Q: The target is a UPAR/Ly6 domain-containing protein from Tribolium castaneum.

Target sequence: MARVYSLKCYYCGSENCESPSEDNCDEEETYCVAVKIDPEKKDTDYVTAMGCATENIAKSTCRDVKQRGEGNCYDCQEDLCNEKLPELK

Starting minibinder: SAEAQRLKRIGFYIHLFAIQFYAGDPKSKDLKEIMELAEKLASGEISKAEAERLLRLKAKYGDAFIDFVDEDLKYFLSEKEREAIINFVRRNN

Co-folded model of the target and the binder:
């Protein structure tokens, strides 16, 4: 019986997203995500995140962020694919 | 450890949930406080008082937060833990 391959993603909570750590995802977490928003529209004090996510969380987060136009988000399904924060615009 | 990893994931998902609701309420002053408390949870450095504060802030989102707990945190929280959180949200909403 082959062991289920687990995805590996870069992880960053709210700080130091320029040097994120590596994290092994749980079985249900088949996506990596990276998100950046500009909550005060000041082009400073961004809110950022990177990490493992379930499909539901990845898709709902990126859908909502992208609809506003003042942030960006992507998801992906390869090891360490979320290395860079998305560009705003 | 397994417990440290579990807390990290719960905190991160709460962080992502806050970002989703920021998208719907860009002027919320609570976003920064929720993010800071979620990071403390994720790092295992949250106090009991801070955890209660985080839940009170999340209770403002009512059914949306209950759905999130049931659907997205079920992999990290026991049924008993989820019931406790949901009951707290219902009492404070």
């Amino acid at each position: 019986m082959a062991r289920v391959y687990s995805l590996k993603c870069y992880y960053c909570g709210s700080e130091n997203c320029e040097s994120p750590s590596e994290d092994n995802c749980d079985e249900e977490e088949t996506y990596c995500v990276a998100v950046k928003i500009d909550p005060e529209k000041k082009d400073t004090d961004y809110v950022t995140a990177m990490g493992c996510a379930t499909e539901n969380i990845a898709k709902s987060t990126c859908r909502d962020v992208k609809q506003r136009g003042e942030g960006n988000c992507y998801d992906c399904q390869e090891d360490l694919c979320n290395e860079k924060l998305p560009e705003l615009k | 450890s397994a417990e440290a990893q579990r807390l990290k994931r719960i905190g991160f998902y709460i962080h992502l949930f806050a970002i989703q609701f920021y998208a719907g309420d860009p002027k919320s002053k609570d976003l920064k406080e929720i993010m800071e408390l979620a990071e403390k949870l994720a790092s295992g450095e949250i106090s009991k008082a801070e955890a209660e504060r985080l839940l009170r802030l999340k209770a403002k989102y009512g059914d949306a937060f209950i759905d999130f707990v049931d659907e997205d945190l079920k992999y990290f929280l026991s049924e008993k833990e989820r019931e406790a959180i949901i009951n707290f949200v219902r009492r404070n909403n």

A: Every structure and outcome here is a model's prediction, plausible but untested by experiment.

Q: What happens when the binder takes Y22W and E39L?

A: The variant is far less likely to bind, by the model, and the starting design remains the incumbent. Y22, on helix 1, rests against target I37 and P39 and hydrogen-bonds to P39's backbone, while E39, on helix 2, only grazes the target. Tryptophan may be too bulky, but the variant cannot be placed reliably enough to tell.

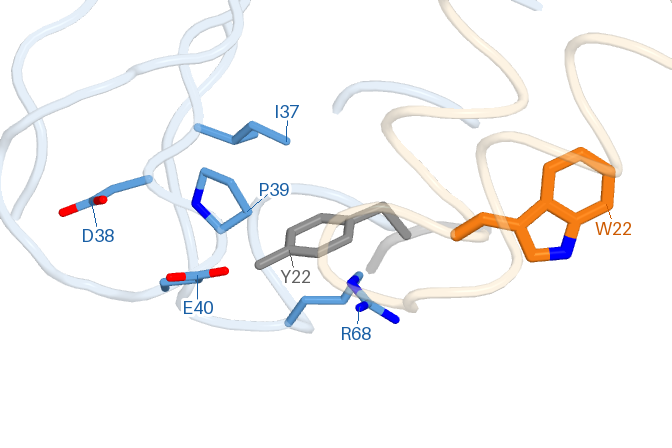
Y22W near target I37, P39 and R68, with the old side chain gray, the new one orange and target residues blue. Throughout, dashed lines are the polar contacts of just the one model drawn; a bond that most other predictions lack is treated as absent in the text.

Q: What about K8L, F12L and L31Y?

A: The calculation strongly disfavors them, leaving the binding geometry unresolved. Leucine cannot keep K8's salt bridge to target D23, and offers less surface than F12's ring for the target's strand residues Y11, A49, M50 and G51. L31 merely brushes target I37.

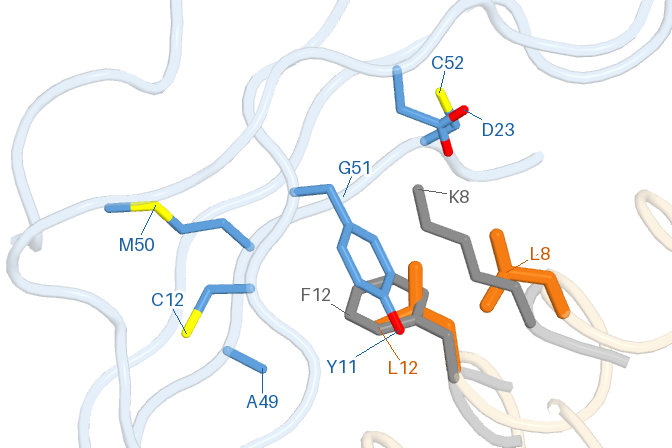
F12L and K8L beside target Y11, D23 and A49 through C52.

Q: And A23W with E39H?

A: Predicted binding becomes much less likely, with no dependable placement. Binder A23 nestles against the target's helical R68 and hydrogen-bonds to it through the backbone. Tryptophan could crowd that spot, though E39H may contribute.

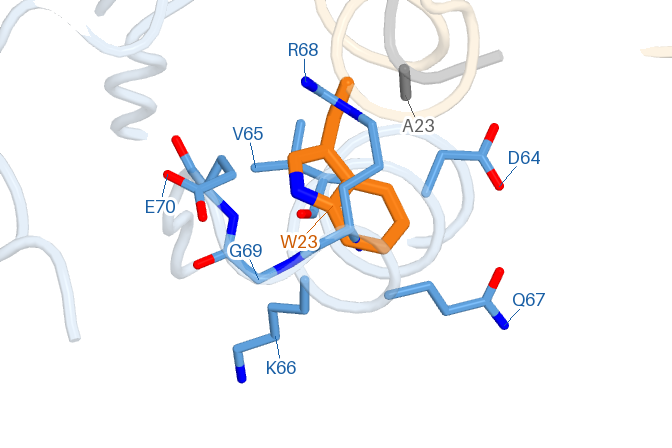
A23W, laid onto the earlier pose, beside target D64 through E70.

Q: How do Y13W and D72H fare?

A: They are heavily disfavored, and the complex is uncertain. Binder Y13 hydrogen-bonds to target E29 and the T54 backbone, while D72, on helix 4, bonds to target N56. Removing the hydroxyl and the carboxylate plausibly disturbs this polar network.

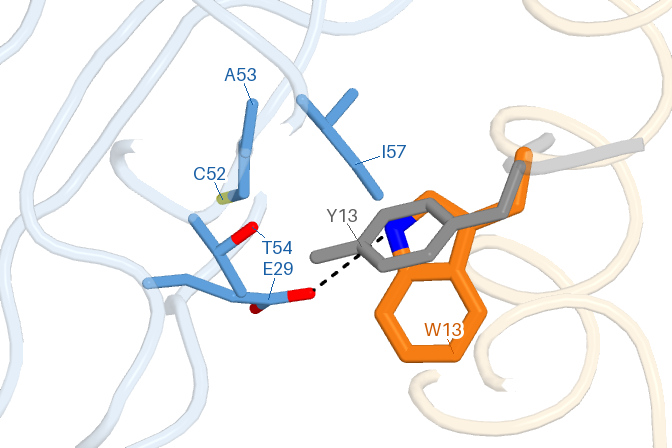
Y13W among target E29, C52, A53, T54 and I57.

Q: What do R9F and E39D do?

A: By the model, they make binding far less likely, and no clear arrangement emerges. Binder R9 forms salt bridges with target D23 and E29 and bonds to the N24 backbone. Phenylalanine can do neither, making it the likelier cause.

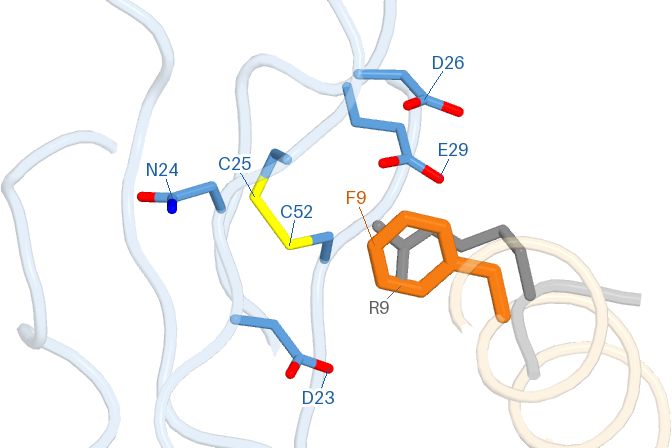
R9F facing target D23, N24, D26 and E29.

Q: Suppose the mutations are R9A, F12Y and A23K?

A: This variant is also strongly disfavored, without a trustworthy pose. Alanine gives up R9's salt bridges, tyrosine brings a hydroxyl to a largely nonpolar patch, and lysine puts positive charge near target R68. Any could be responsible.

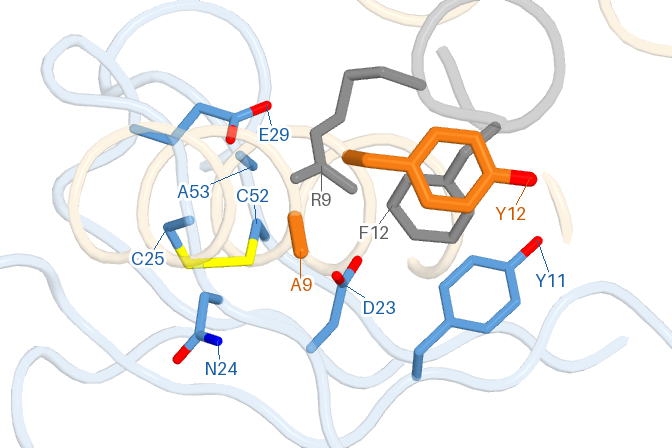
F12Y and R9A, laid onto the earlier pose, near target Y11, D23 and E29.

Q: How about Y22L with A23V?

A: The calculation favors this pair, which becomes the incumbent. L22 gives up tyrosine's hydrogen bond but still touches target I37 and P39, and V23 reaches target I37 and V65 as well as R68. Binder P26 now meets target P39, and binder K27 and K32 engage target E40, though Q20 loses its packing against target S60. Moderate nonpolar side chains may let this end settle closer.

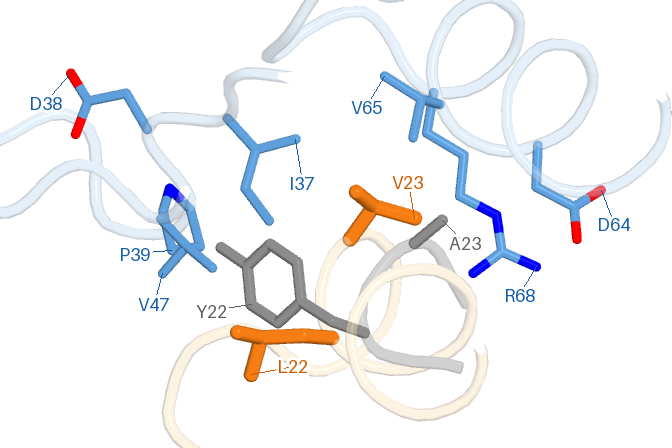
A23V and Y22L near target I37, P39, V65 and R68.

Q: On that background, what about F21M and I86K?

A: The model rates binding more likely, so both are carried forward. Neither position, on helices 1 and 5, holds a steady target contact before or after. Binder H15 picks up target S14 and Q20 regains target S60, so any benefit seems indirect.

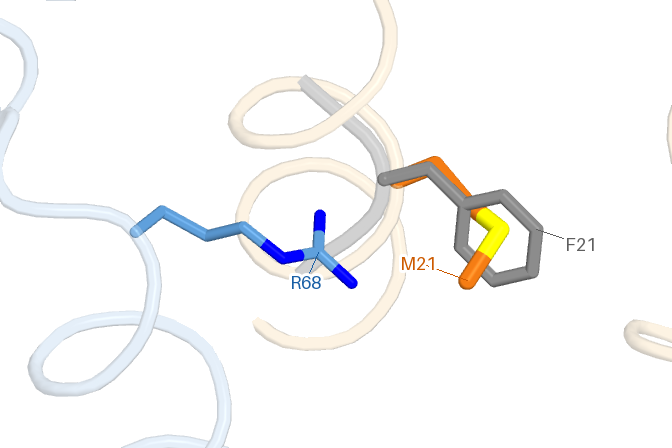
F21M with target R68.

Q: And E36R with Y61F?

A: The pair is disfavored, and the incumbent stays. These positions, on helices 2 and 3, make no lasting target contact in either form. Yet binder Y13 loses its bond to the target's T54 backbone, and L16 and Q20 slip from target I57 and S60, for no evident reason.

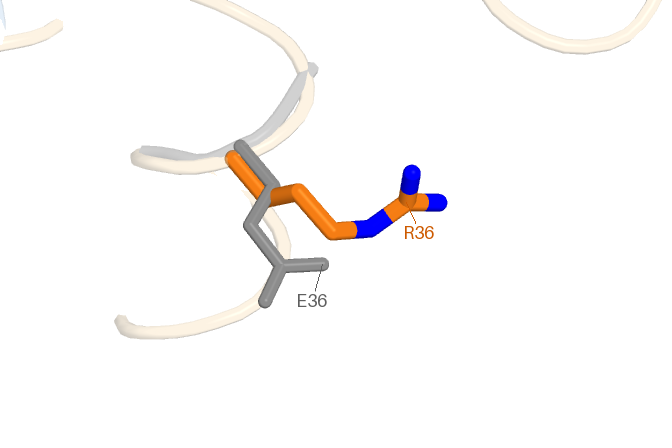
E36R, with no target residue close enough to draw.

Q: What comes of K8R and L22A?

A: Binding is far less likely, by the model. R8 keeps lysine's contacts with target Y11 and D23, but A22 loses target P39 and hardly reaches I37. Binder Q5, H15 and K27 also lose contacts. Alanine looks too short, though arginine is not cleared.

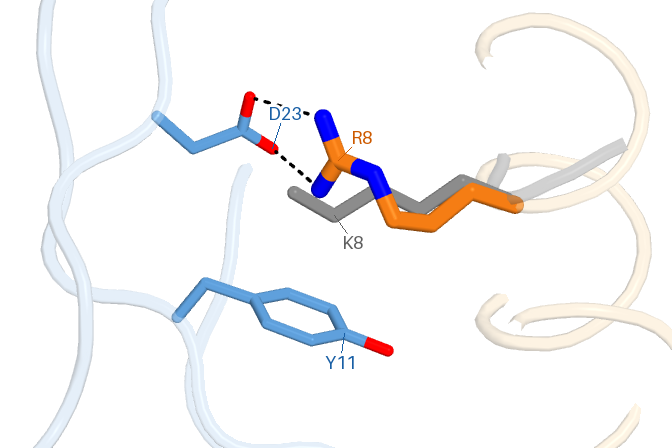
K8R beside target Y11 and D23.

Q: How does the model judge E71I and F76H?

A: It disfavors them. Binder E71 skims target N56, and F76 skims target D26 and E29; neither replacement holds a contact. Binder H15 and E39 gain target G13, but L16 and D72 lose target I57 and Q20 loses packing with S60, suggesting a weaker hold on the target's helix.

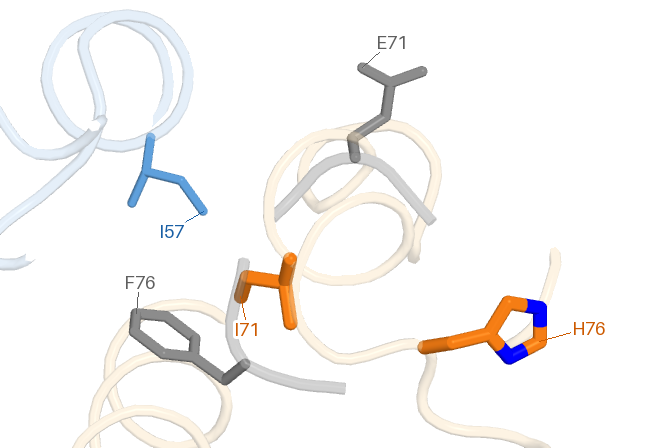
F76H and E71I near target I57, with the old binder laid onto the new pose.

Q: What about F12I and I19K?

A: The predicted chance of binding drops sharply, and the placement becomes unreliable. Isoleucine lacks F12's flat ring, and lysine brings charge to where I19 meets the target's strand residues V35 and V47. Both probably suit these nonpolar surfaces poorly.

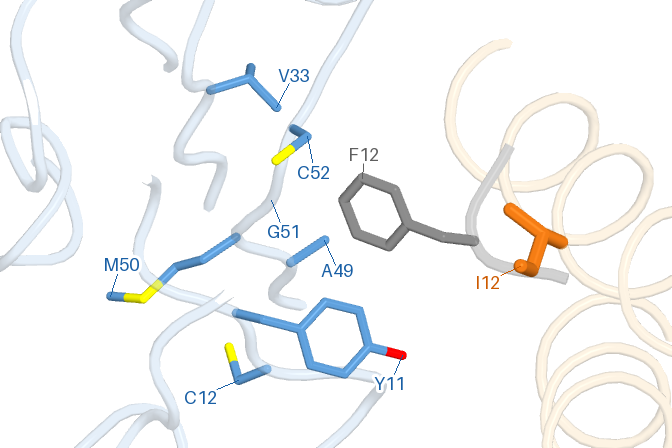
F12I, laid onto the earlier pose, near target Y11, V33 and A49 through C52.

Q: And E36R, E39L and K58L together?

A: These are favored by the calculation and become the incumbent. Binder E39 only brushes target S14, whereas L39 lies against the target's loop at G13, although binder H15 loses S14. R36 and L58 have no steady target contact. The new packing may help, but the credit is shared. E36R and E39L each appeared in a losing variant, so a loss need not condemn every mutation involved.

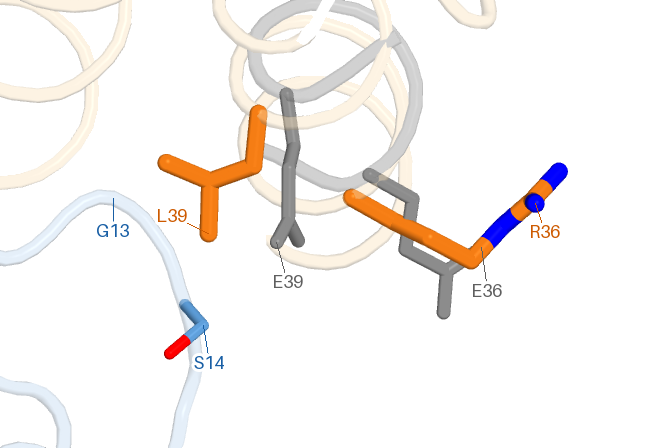
E39L and E36R with target G13 and S14.

Q: What happens with K8R and Y13W?

A: The calculation disfavors them by a wide margin. R8 again preserves lysine's contacts. W13 still touches target T54 and I57, but trades tyrosine's hydrogen bonds to E29 and the T54 backbone for one to the C52 backbone. That exchange may be costly, although both mutations have appeared only in heavy losses.

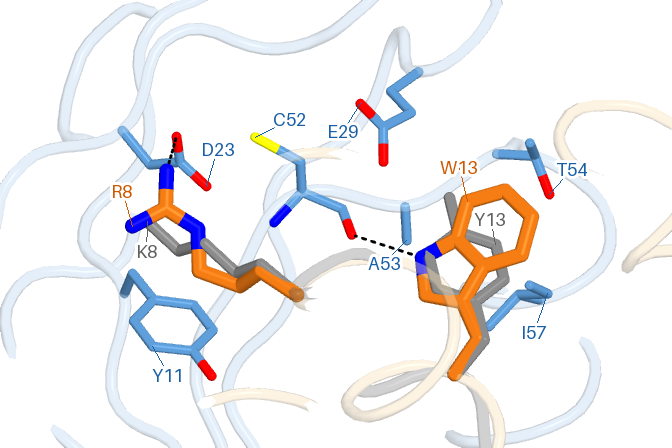
Y13W and K8R with target Y11, D23, E29, C52 and T54.

Q: How do I19V and Y75R perform?

A: They leave the binder less likely to bind, by the model. The shorter V19 only grazes target V35 and V47. R75, in a binder loop, gains a salt bridge to target E28 but loses T54, and binder Y13 and Q20 shed some packing. The added charge pair apparently cannot offset the looser fit.

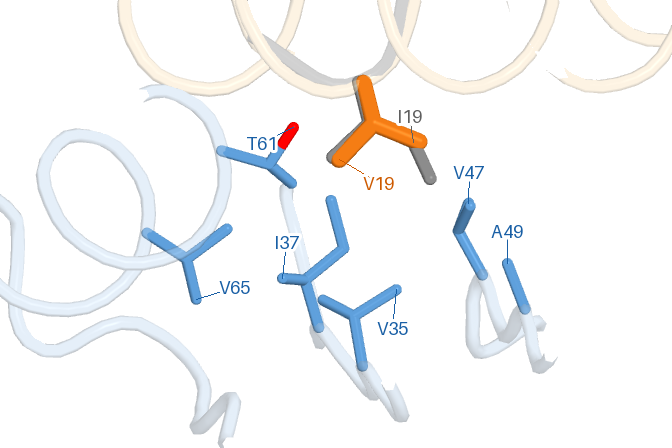
I19V among target V35, I37, V47 and V65.

Q: What about L16N with L22E?

A: This pair is strongly disfavored. N16 stays against target I57 and adds a hydrogen bond to T61, while E22 leaves target P39 for a salt bridge with R68. Meanwhile, binder H15 and Q20 lose hydrogen bonds to target T48 and S60, and V23 loses target V65. The new polar contacts seem a poor substitute for leucine's nonpolar surface.

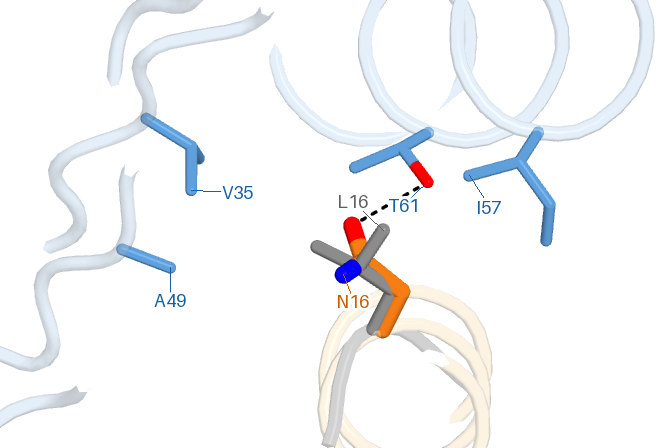
L16N near target V35, A49, I57 and T61.

Q: And K8A, V23Y and F76H?

A: The model makes this variant less likely to bind, so the incumbent stands. A8 loses target Y11 and the D23 salt bridge. Y23 touches target Q67 and R68 but gives up D64, V65 and the backbone hydrogen bond. Those losses probably outweigh H76's new bond to target D26 and binder Y13's added contact with target A53.

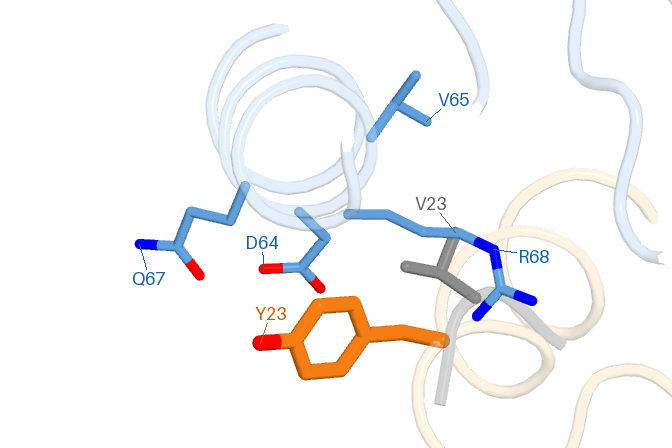
V23Y beside target D64, V65, Q67 and R68.

Q: Which design is best overall?

A: The one carrying F21M, Y22L, A23V, E36R, E39L, K58L and I86K. By the model, it is far more likely to bind than the start, with a confidently predicted interface.

Final sequence: SAEAQRLKRIGFYIHLFAIQMLVGDPKSKDLKEIMRLALKLASGEISKAEAERLLRLLAKYGDAFIDFVDEDLKYFLSEKEREAIKNFVRRNN

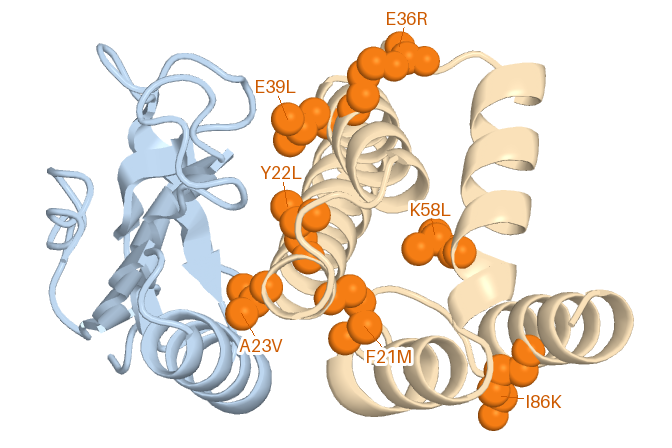
The final complex, with the target pale blue, the binder pale orange and the changed side chains as orange spheres.

Q: What does this target want from a binder?

A: The predictions favor an interface carried by helix 1, though no mutation was tested alone. At one end, binder K8 and R9 supply positive charge to target D23, with R9 also reaching D26 and E29. In the middle, F12 lays a ring over the target's strands, Y13 hydrogen-bonds to target E29 and T54, and nonpolar L16 and I19 cover target I57, V35 and V47. Binder H15 and Q20 add hydrogen bonds to target T48, S60 and T61.

At the other end, moderate nonpolar side chains are favored: leucine at 22 against target P39, and valine at 23 against the target's helix. Supporting contacts pair binder K32 with target E40, L39 with G13, D72 with N56, and Y75 with E28 and T54.

The calculation disfavors variants that strip the charge from binder position 8 or 9, replace F12 or Y13, shrink 19 or 22 too far, put tryptophan at 22 or 23, or bring polar groups to 16 and 19. Above all, it suggests avoiding a new salt bridge or hydrogen bond that comes at the expense of close nonpolar packing.